# Reading an antibody interface, swap by swap

The target is an AMP-binding protein from Enterobacterales, possibly a single domain of it: AQLVMAPPDAHRDPEALQQLFARYKVTTTHFVPSMLAAFVAALDHPAAIACCASLRNVFCSGAALPTDLSRSWETLTRVPLHNL

The starting binder is an antibody Fv: VH: DVQLQESGPSLVKPSQTLSLTCSVTGDSVSSNGWSWIRKFPGNRLEYMGYVNSGGSTYYNPSLKSRISITRDTSKNQYYLDLNSVTTEDTATYYCANRNLYYWGQGTLVTVSA VL: DIVLTQSPATLSVTPGNSVSLSCRASQSIDIFLHWYQQKSHESPRLLIKYASQSMSGIPSRFSGSGSGTDFTLSINSVETEDFGMYFCQQSYDRPKTFGGGTKLEIK

In silico complex, binder last:
């Protein structure tokens, strides 16, 4: 089973999420747009981006996913972002 | 839209602590990361550090023993404290979000006896 | 710290002409280079992120190129509102650092 839900307080801390993704080799995860924006802002150096190396599919729920945010995500990680 | 505004004293004496406030509107201080940057006379910009959405901090090693960045989520503000200032700390100070997309207007702080 | 060297320090141009501003990094920074404009008495404004990606609302006459160590900001047909300071900034390694700036002024 590869459903990984961060504890509520951990998903507010993008460095904690980076460590969690790297430690557990997370392949699939979900964001709401505001959380994705904060997480993308923290992917501001190669070591942080490397923590996302195991991701294969990332889902974002919400009709208001800004195009610039999705483009930044894909530029930094090269991981498909699926808007639900 | 996210807006940031710096406030604090414009004059600080040497050896004192420079303390600045950044007021944030259009976003929650607890939902993002927030930075301080300064611009010296002569147009040199220096990144000072950030506080992230979880409350953890990063400080430029050049300032680590003197700098503190804190926040008050109930007031939607975050703060810069720079200890033991000298005249070399005279600069325009800016608050910004973590990836430097949104900047405040800047506030000039002069360190003078 | 990663050093960014901008050239020229001052660039004088007649409106309508095109210019290129250079930023060189002391080591490869891949595409982690960003361009800012700062006019007198204003805060910096992000123009281009990740070497070549224009921010929303930036006039199309601004474009960025380069990767690795050599980066260029191009302004096609300079307008009078474009005069001011231009800074590059890297986010490849912490701390983030800025170039020394290029002043774009009227000839």
């Amino acid at each position: 089973a590869q459903l990984v839900m961060a504890p509520p307080d951990a998903h507010r801390d993008p460095e904690a999420l980076q460590q969690l993704f790297a430690r557990y080799k997370v392949t699939t995860t979900h964001f709401v747009p505001s959380m994705l924006a904060a997480f993308v802002a923290a992917l501001d150096h190669p070591a942080a981006i490397a923590c996302c190396a195991s991701l294969r599919n990332v889902f974002c729920s919400g009709a208001a996913l800004p195009t610039d945010l999705s483009r930044s995500w894909e530029t930094l990680t090269r991981v498909p972002l699926h808007n639900l | 839209d996210v807006q940031l505004q710096e406030s604090g004293p414009s004059l600080v004496k040497p050896s004192q602590t420079l303390s600045l406030t950044c007021s944030v509107t259009g976003d929650s201080v607890s939902s993002n990361g927030w930075s301080w940057i300064r611009k010296f006379p002569g147009n040199r910009l220096e990144y000072m550090g950030y506080v992230n959405s979880g409350g953890s901090t990063y400080y430029n090693p050049s300032l680590k023993s003197r700098i503190s960045i804190t926040r008050d989520t109930s007031k939607n503000q975050y703060y810069l404290d720079l200890n033991s200032v000298t005249t070399e700390d005279t600069a325009t100070y800016y608050c910004a979000n973590r990836n430097l997309y949104y900047w405040g207007q800047g506030t000039l702080v002069t360190v003078s006896a | 710290d990663i050093v960014l060297t901008q050239s020229p320090a001052t660039l004088s141009v007649t409106p309508g002409n095109s210019v290129s501003l250079s930023c060189r990094a002391s080591q490869s920074i891949d595409i982690f280079l960003h361009w800012y404009q700062q006019k007198s008495h204003e805060s910096p404004r992000l123009l281009i992120k990740y070497a070549s990606q224009s921010m929303s609302g930036i006039p199309s006459r601004f474009s960025g190129s380069g990767s690795g160590t050599d980066f260029t900001l191009s302004i096609n047909s300079v307008e009078t509102e474009d005069f001011g300071m231009y800074f590059c900034q890297q986010s490849y390694d912490r701390p983030k650092t800025f170039g020394g700036g290029t002043k774009l002024e009227i000839k």

HC and LC mark the binder's heavy and light chains, and numbering runs sequentially along each chain. All structures and binding changes here are computed predictions, not measurements.

Where does the antibody sit? The site spans target helices and their adjoining loops. The HC meets the target's charged stretch from Arg12 to Glu15, along with Ala38, Ala41 and Ala42. The LC covers target His45, Pro46 and Ile49 and a helical face from Asp68 to Leu76. Both chains reach target Asp44.

Each mutant is built on, and compared with, the best design so far, which we call the reference.

## 1. LC Tyr92Glu

What's the binding verdict on LC Tyr92Glu? Unfavorable: predicted binding is far weaker.

LC Tyr92, in CDR-L3, rests against target Pro46. Aromatic rings suit proline's nonpolar surface, and a charged glutamate is probably a poor substitute. The mutant cannot be placed reliably on the target, however, so its contacts are unknown. Tyrosine stays.

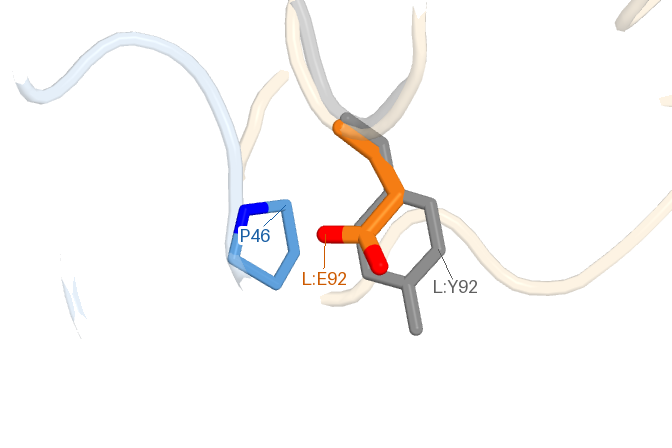
LC Tyr92Glu is overlaid on the earlier pose beside target Pro46, with the old side chain gray, the new one orange and the target blue. Each close-up shows one of several predicted models, with close polar atoms joined by dashes; a bond that most other predictions lack is treated as absent in the text.

## 2. HC Ser56Ala and LC Arg94Tyr

What do HC Ser56Ala and LC Arg94Tyr do to binding? Nothing notable; predicted binding holds about steady.

In CDR-H2, the alanine gives up HC Ser56's faint contact with target Asp13. In CDR-L3, LC Tyr94 keeps the arginine's contact with target His45 and also lies against target Asp44, hydrogen bonding to it. LC Ser91 gains a hydrogen bond to that aspartate's backbone. The swaps may be individually neutral or may cancel out, and neither is carried forward.

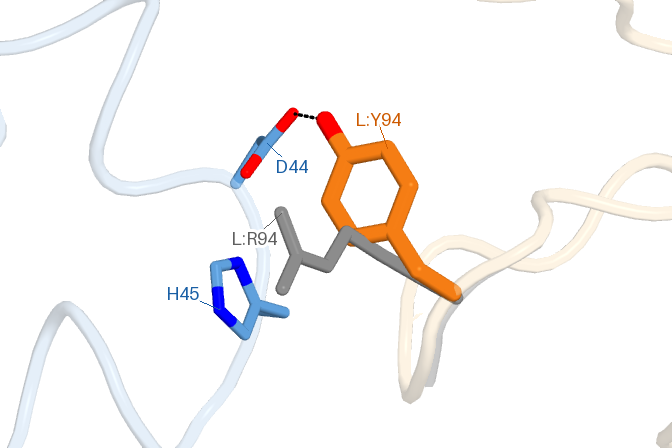
LC Arg94Tyr is shown with target Asp44 and His45.

## 3. LC Ser91Gly

Does LC Ser91Gly help or hurt? It helps predicted binding.

This CDR-L3 serine only brushes target Asp44 and His45, and glycine brushes just Asp44. The gains appear elsewhere: LC Tyr50 meets target Ser72, LC Asp93 meets target Pro46, and LC Arg94 meets target Asp44. Removing the side chain may let these neighbors settle closer. This mutant becomes the reference.

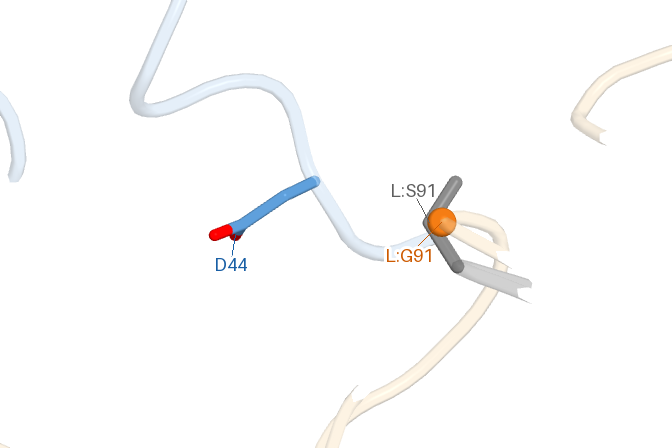
LC Ser91Gly is shown with target Asp44.

## 4. LC Ile31Thr

Is LC Ile31Thr deleterious to binding? Yes, on this reference it is predicted to be.

LC Ile31, in CDR-L1, grazes target Thr75, while the smaller, more polar threonine makes no lasting contact. On the other chain, HC Asn52 loses its hydrogen bond to target Asp13. So marginal a local change does not clearly explain the result. The reference stands.

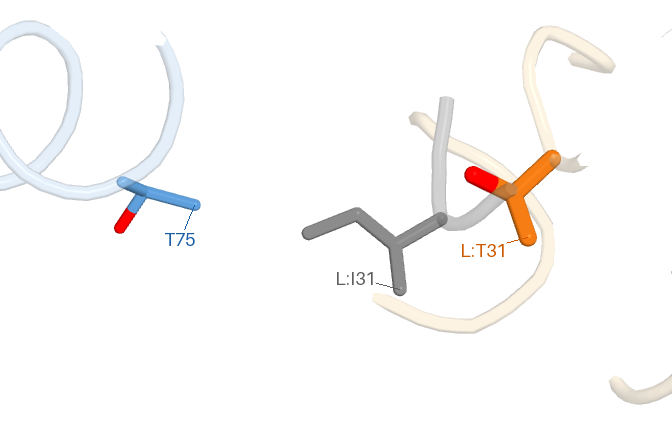
LC Ile31Thr is shown with target Thr75.

## 5. HC Arg98Val

Can you tell whether HC Arg98Val compromises binding? It does, severely, in the prediction.

From CDR-H3, HC Arg98 forms salt bridges with target Glu15 and Asp44 and lies across target Ala41 and Ala42. Short, uncharged valine keeps only Ala41, and LC Phe32 loses target Ile49. LC Arg94 takes up salt bridges to both acids, but apparently cannot replace an arginine that supplies charge and packing together. Arginine stays.

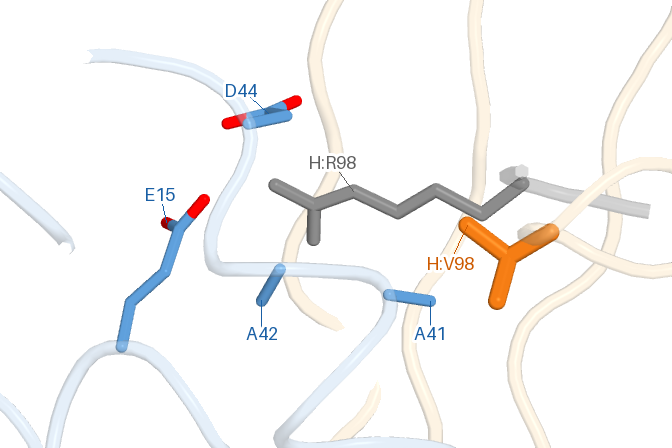
HC Arg98Val is shown with target Glu15, Ala41, Ala42 and Asp44.

## 6. LC Phe32Tyr and LC Tyr50Arg

LC Phe32Tyr with LC Tyr50Arg: keep or toss? Toss; modelled binding is far worse.

In CDR-L1, LC Phe32 touches target Ile49 and Leu76, and tyrosine there trades Leu76 for Pro46. In CDR-L2, LC Tyr50 covers target Ser72, Thr75 and Leu76, whereas arginine hardly reaches Leu76. LC Gln53 also loses target Arg71 and Thr75, and HC Arg98 loses target Ala41. A loosened hold on the Leu76 helix is a plausible cause, though we cannot blame either swap alone.

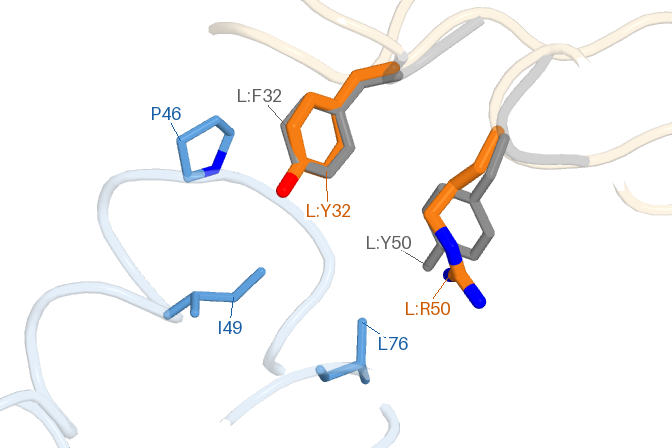
LC Phe32Tyr and LC Tyr50Arg are shown with target Pro46, Ile49 and Leu76, the old binder overlaid on the new pose.

## 7. HC Ser30Thr and HC Arg98Leu

What's the verdict on HC Ser30Thr with HC Arg98Leu? Unfavorable: weaker computed binding.

Neither side chain at HC position 30, in CDR-H1, holds a contact with the target. HC Leu98 preserves the packing against target Ala41 and Ala42 but cannot form salt bridges with Glu15 and Asp44. LC Arg94 pairs with target Glu15, while HC Asn52 loses its hydrogen bond there. Read alongside the valine mutant, this suggests that packing alone is insufficient at HC position 98. Both swaps are dropped.

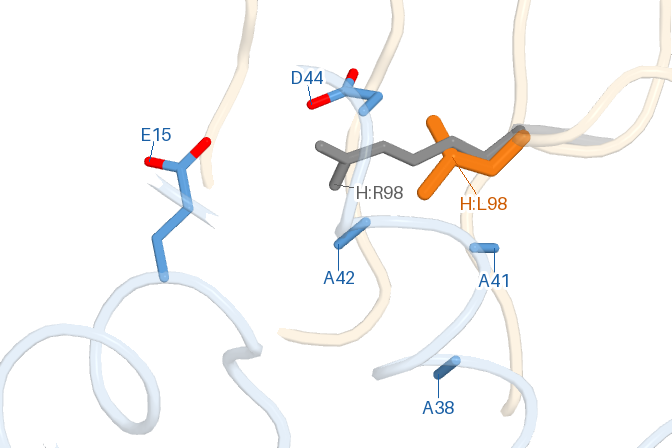
HC Arg98Leu is shown with target Glu15, Ala38, Ala41, Ala42 and Asp44.

## 8. LC Arg94Tyr

What does LC Arg94Tyr do by itself? It weakens predicted binding.

Tyrosine again hydrogen bonds to target Asp44 and keeps contact with Asp44 and His45. But LC Phe32 shifts from target Leu76 toward His45 and Pro46, LC Tyr50 loses target Ser72, and HC Asn52 loses its bond to target Asp13. These shifts, plus the loss of positive charge near target acids, may outweigh the new bond. The earlier, neutral mutant also had HC Ala56 and LC Ser91, so context seems to matter. Arginine stays.

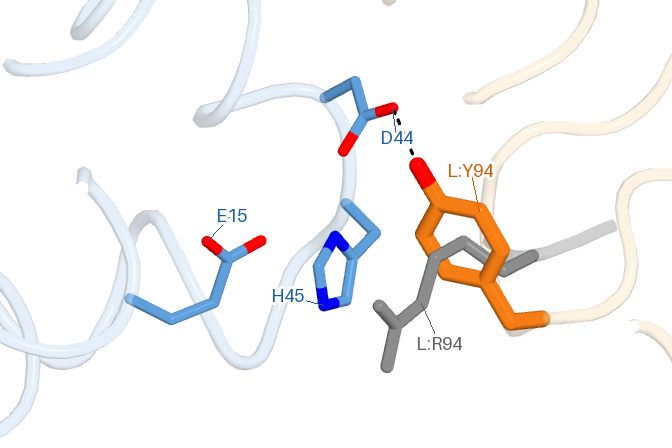
LC Arg94Tyr is shown with target Glu15, Asp44 and His45.

## 9. LC Tyr50Phe

Does LC Tyr50Phe help or hurt? It hurts modelled binding.

Only a hydroxyl is removed, yet the ring loses target Ser72 and Thr75 and retains just Leu76. LC Asp93 also parts from target Pro46, and LC Arg94 from target Asp44. The hydroxyl probably helps seat the ring on a helix face that mixes polar and nonpolar side chains. Tyrosine stays.

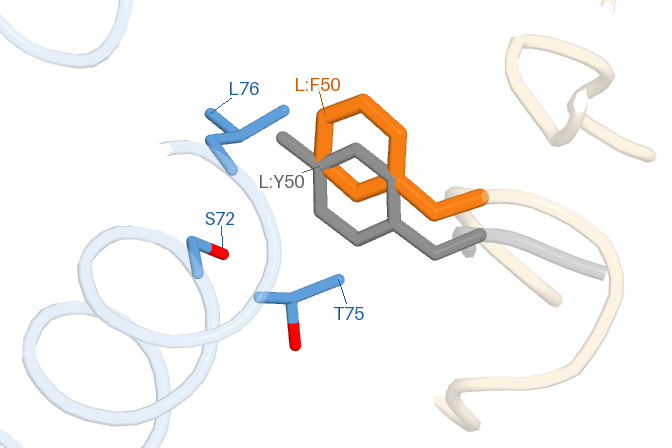
LC Tyr50Phe is shown with target Ser72, Thr75 and Leu76.

## 10. HC Ser53Gly

Is HC Ser53Gly deleterious to binding? No; it is predicted to be advantageous.

HC Ser53, in CDR-H2, hydrogen bonds to the backbone of target Arg12, which glycine merely skims. HC Asn52 loses its bond to target Asp13, HC Arg98 its contact with target Ala41, and LC Arg94 its contact with target Asp44. These losses do not explain a gain; perhaps glycine allows a more relaxed loop. The new reference carries HC Gly53 and LC Gly91.

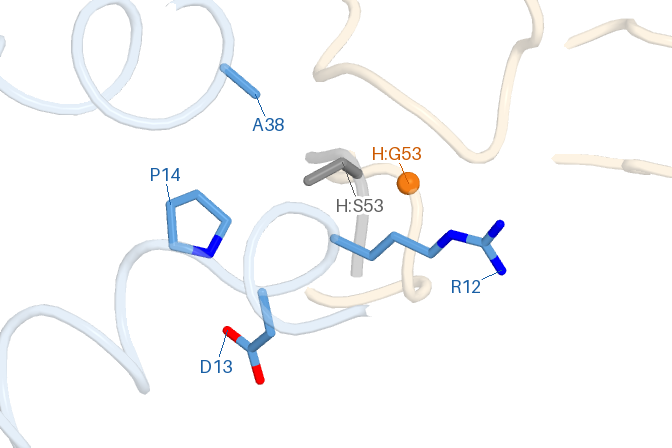
HC Ser53Gly is shown with target Arg12, Asp13, Pro14 and Ala38.

## 11. LC Asp93Asn

Does LC Asp93Asn compromise binding? No, predicted binding is essentially intact.

LC Asp93, in CDR-L3, leans on target Pro46, while asparagine makes only a glancing contact with target His45. The side chains are similar in size and both polar, so the negative charge appears dispensable here. With no clear gain, the reference stands.

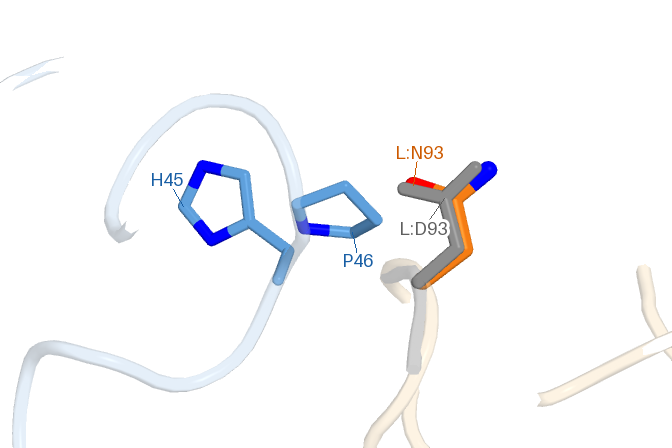
LC Asp93Asn is shown with target His45 and Pro46.

## 12. HC Asn32Tyr

HC Asn32Tyr: keep or toss, binding-wise? Toss; computed binding worsens.

In the reference, this CDR-H1 asparagine scarcely reaches target Ala38. Tyrosine spreads over target Ala37 and Ala38, and HC Arg98 regains target Ala41. The added contacts leave the decline unexplained, although fitting in a bulky ring may carry a cost.

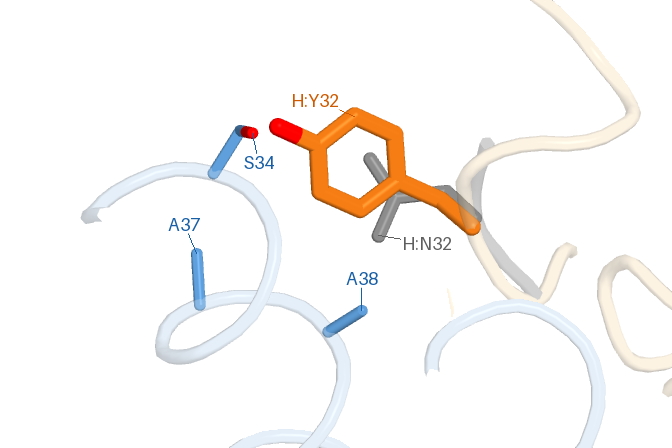
HC Asn32Tyr is shown with target Ser34, Ala37 and Ala38.

## 13. HC Asn52Lys and HC Asn99Asp

What's the verdict on HC Asn52Lys with HC Asn99Asp? Unfavorable: much weaker predicted binding.

HC Asn52, in CDR-H2, sits against target Pro14 and hydrogen bonds to Glu15. Lysine instead forms salt bridges with target Asp13 and Glu15. HC Ser31, HC Asn32 and LC Phe32 gain packing, but HC Tyr50 loses its hydrogen bond to target Glu15, and the backbones of HC Ser30 and HC Gly54 lose theirs to target Arg12.

In CDR-H3, HC Asp99 keeps the contact with target Ala41 while bringing a charge to that nonpolar spot. Either this or the disrupted hydrogen bonds could outweigh the salt bridges. Neither swap is kept.

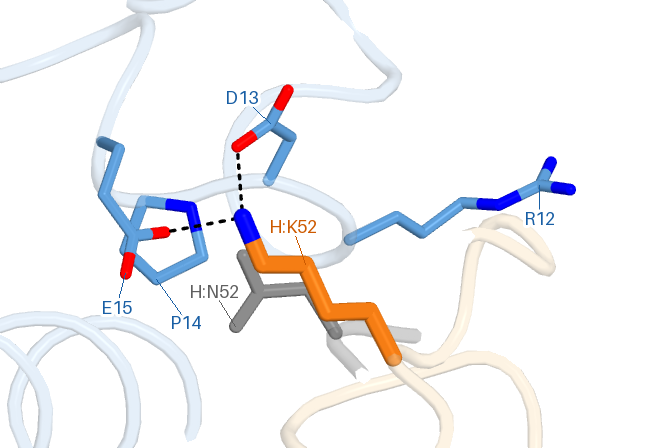
HC Asn52Lys is shown with target Arg12, Asp13, Pro14 and Glu15.

## 14. HC Asn99Leu and LC Gln53Glu

What do HC Asn99Leu and LC Gln53Glu do to binding? They are expected to weaken it.

HC Leu99 touches target Ala41, as asparagine does. In CDR-L2, LC Gln53 lies along target Arg71 and hydrogen bonds to Thr75. Glutamate adds a salt bridge to Arg71, but loses the Thr75 bond and comes close to target Asp68. Repulsion there may offset the attraction, though the leucine could also contribute. The reference stands.

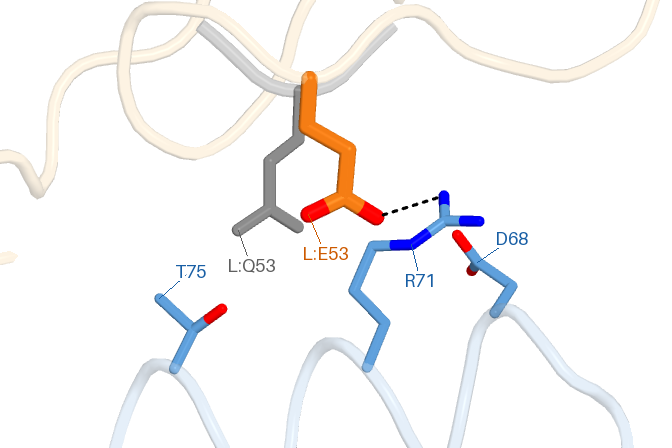
LC Gln53Glu is shown with target Asp68, Arg71 and Thr75.

## 15. HC Asn52Asp and LC Gly91Ser

Do HC Asn52Asp and LC Gly91Ser help or hurt? They hurt predicted binding badly.

HC Asp52 still meets target Pro14, but loses the hydrogen bond to Glu15 and puts negative charge beside both Asp13 and Glu15. Target Arg12 gains a backbone hydrogen bond with HC Gly53 and loses its bond with HC Ser30. The restored LC Ser91, like glycine, only brushes target Asp44 and His45. Charge repulsion is the likeliest explanation, though the swaps are not separated here. Both are dropped.

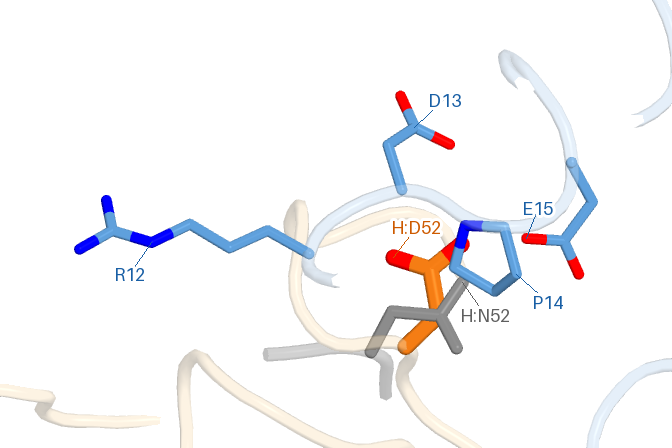
HC Asn52Asp is shown with target Arg12, Asp13, Pro14 and Glu15.

## 16. LC Ile31Thr and LC Gly91Ser

Is LC Ile31Thr with LC Gly91Ser deleterious? No; the pair improves predicted binding.

LC Thr31 grazes target Thr75, as isoleucine does, and LC Ser91 adds target Leu43 to its faint contacts with Asp44 and His45. The clearer change is at LC Arg94, which gains a salt bridge to target Glu15 and packing against Asp44.

Earlier, before HC Gly53 arrived, the predictions preferred isoleucine and glycine at these positions. Their effects therefore seem to depend on each other or on the background, and neither swap earns sole credit. This mutant becomes the reference.

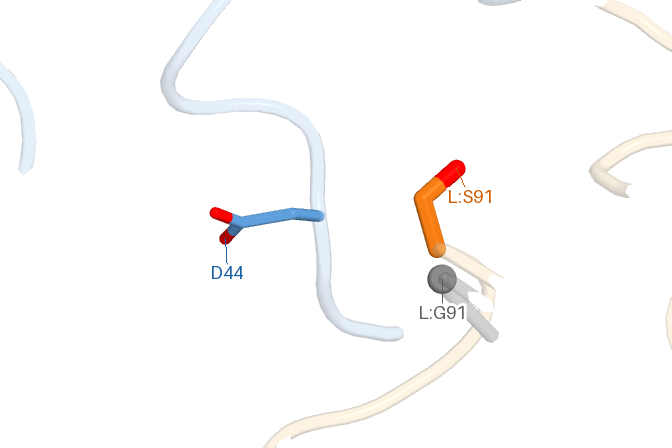
LC Gly91Ser is shown with target Asp44.

## 17. LC Asp93Val

Does LC Asp93Val compromise binding? Yes, modelled binding falls sharply.

Valine loses the aspartate's contact with target Pro46 and finds no stable replacement. LC Phe32 gains Pro46 but leaves target Leu76, and LC Tyr50 leaves target Ser72 and Thr75. Since asparagine is tolerated on an earlier reference, lost charge alone is an unlikely cause. A branched, nonpolar side chain may instead reshape the loop and shift the LC. Aspartate stays.

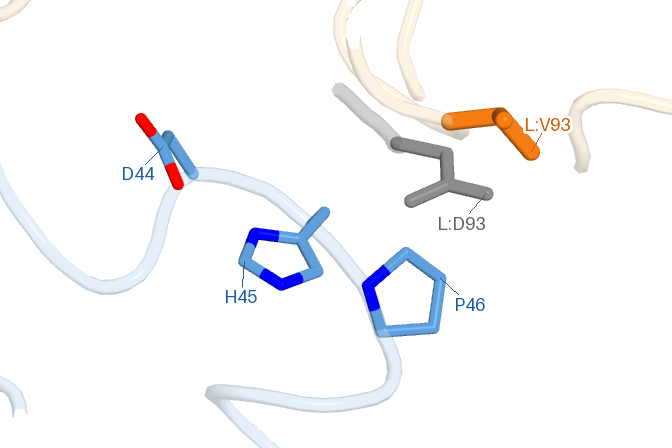
LC Asp93Val is shown with target Asp44, His45 and Pro46.

## What does this target want?

The best design overall is mutant 16: VH: DVQLQESGPSLVKPSQTLSLTCSVTGDSVSSNGWSWIRKFPGNRLEYMGYVNGGGSTYYNPSLKSRISITRDTSKNQYYLDLNSVTTEDTATYYCANRNLYYWGQGTLVTVSA VL: DIVLTQSPATLSVTPGNSVSLSCRASQSIDTFLHWYQQKSHESPRLLIKYASQSMSGIPSRFSGSGSGTDFTLSINSVETEDFGMYFCQQSYDRPKTFGGGTKLEIK

It differs from the start only by HC Ser53Gly and LC Ile31Thr, since LC position 91 is serine again. Its predicted binding is far better than the starting design's, and its interface is modelled with confidence.

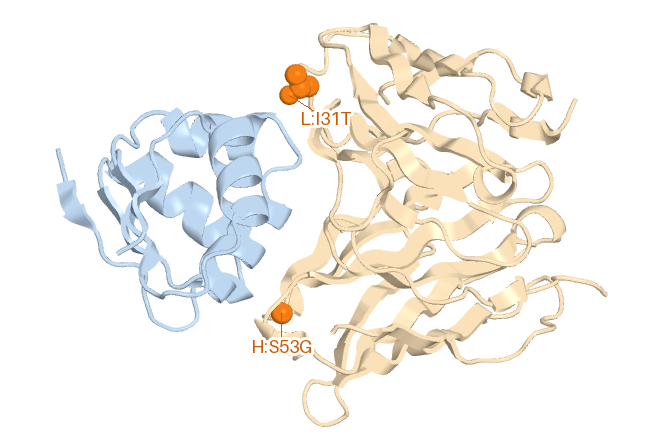
The final complex shows the target in pale blue, the binder in pale orange and the side chains that differ from the start as orange spheres.

The predictions favor positive charge facing target Glu15 and Asp44. HC Arg98 bridges both, supported by LC Arg94 at Glu15 and the unvaried LC Lys96 at Asp44. Neutral hydrogen bond donors, HC Tyr50 and HC Asn52, complete the setting around target Glu15.

They also favor aromatic rings over the target's nonpolar patches: LC Tyr92 on Pro46, LC Phe32 on Ile49 and Leu76, and LC Tyr50, hydroxyl included, across Ser72, Thr75 and Leu76. Nearby, LC Lys49 pairs with target Asp68, and neutral LC Gln53 spans target Arg71 and Thr75. Within the loops, glycine is preferred at HC position 53 and a small polar residue at LC position 93, while LC Thr31 and LC Ser91 are best treated as a pair.

The predictions argue against acids beside the target's acids or in place of LC Tyr92, aliphatic replacements for HC Arg98, a bulky ring at HC position 32 and valine at LC position 93. A new salt bridge or hydrogen bond does not ensure better predicted binding, so weigh it against whatever it displaces.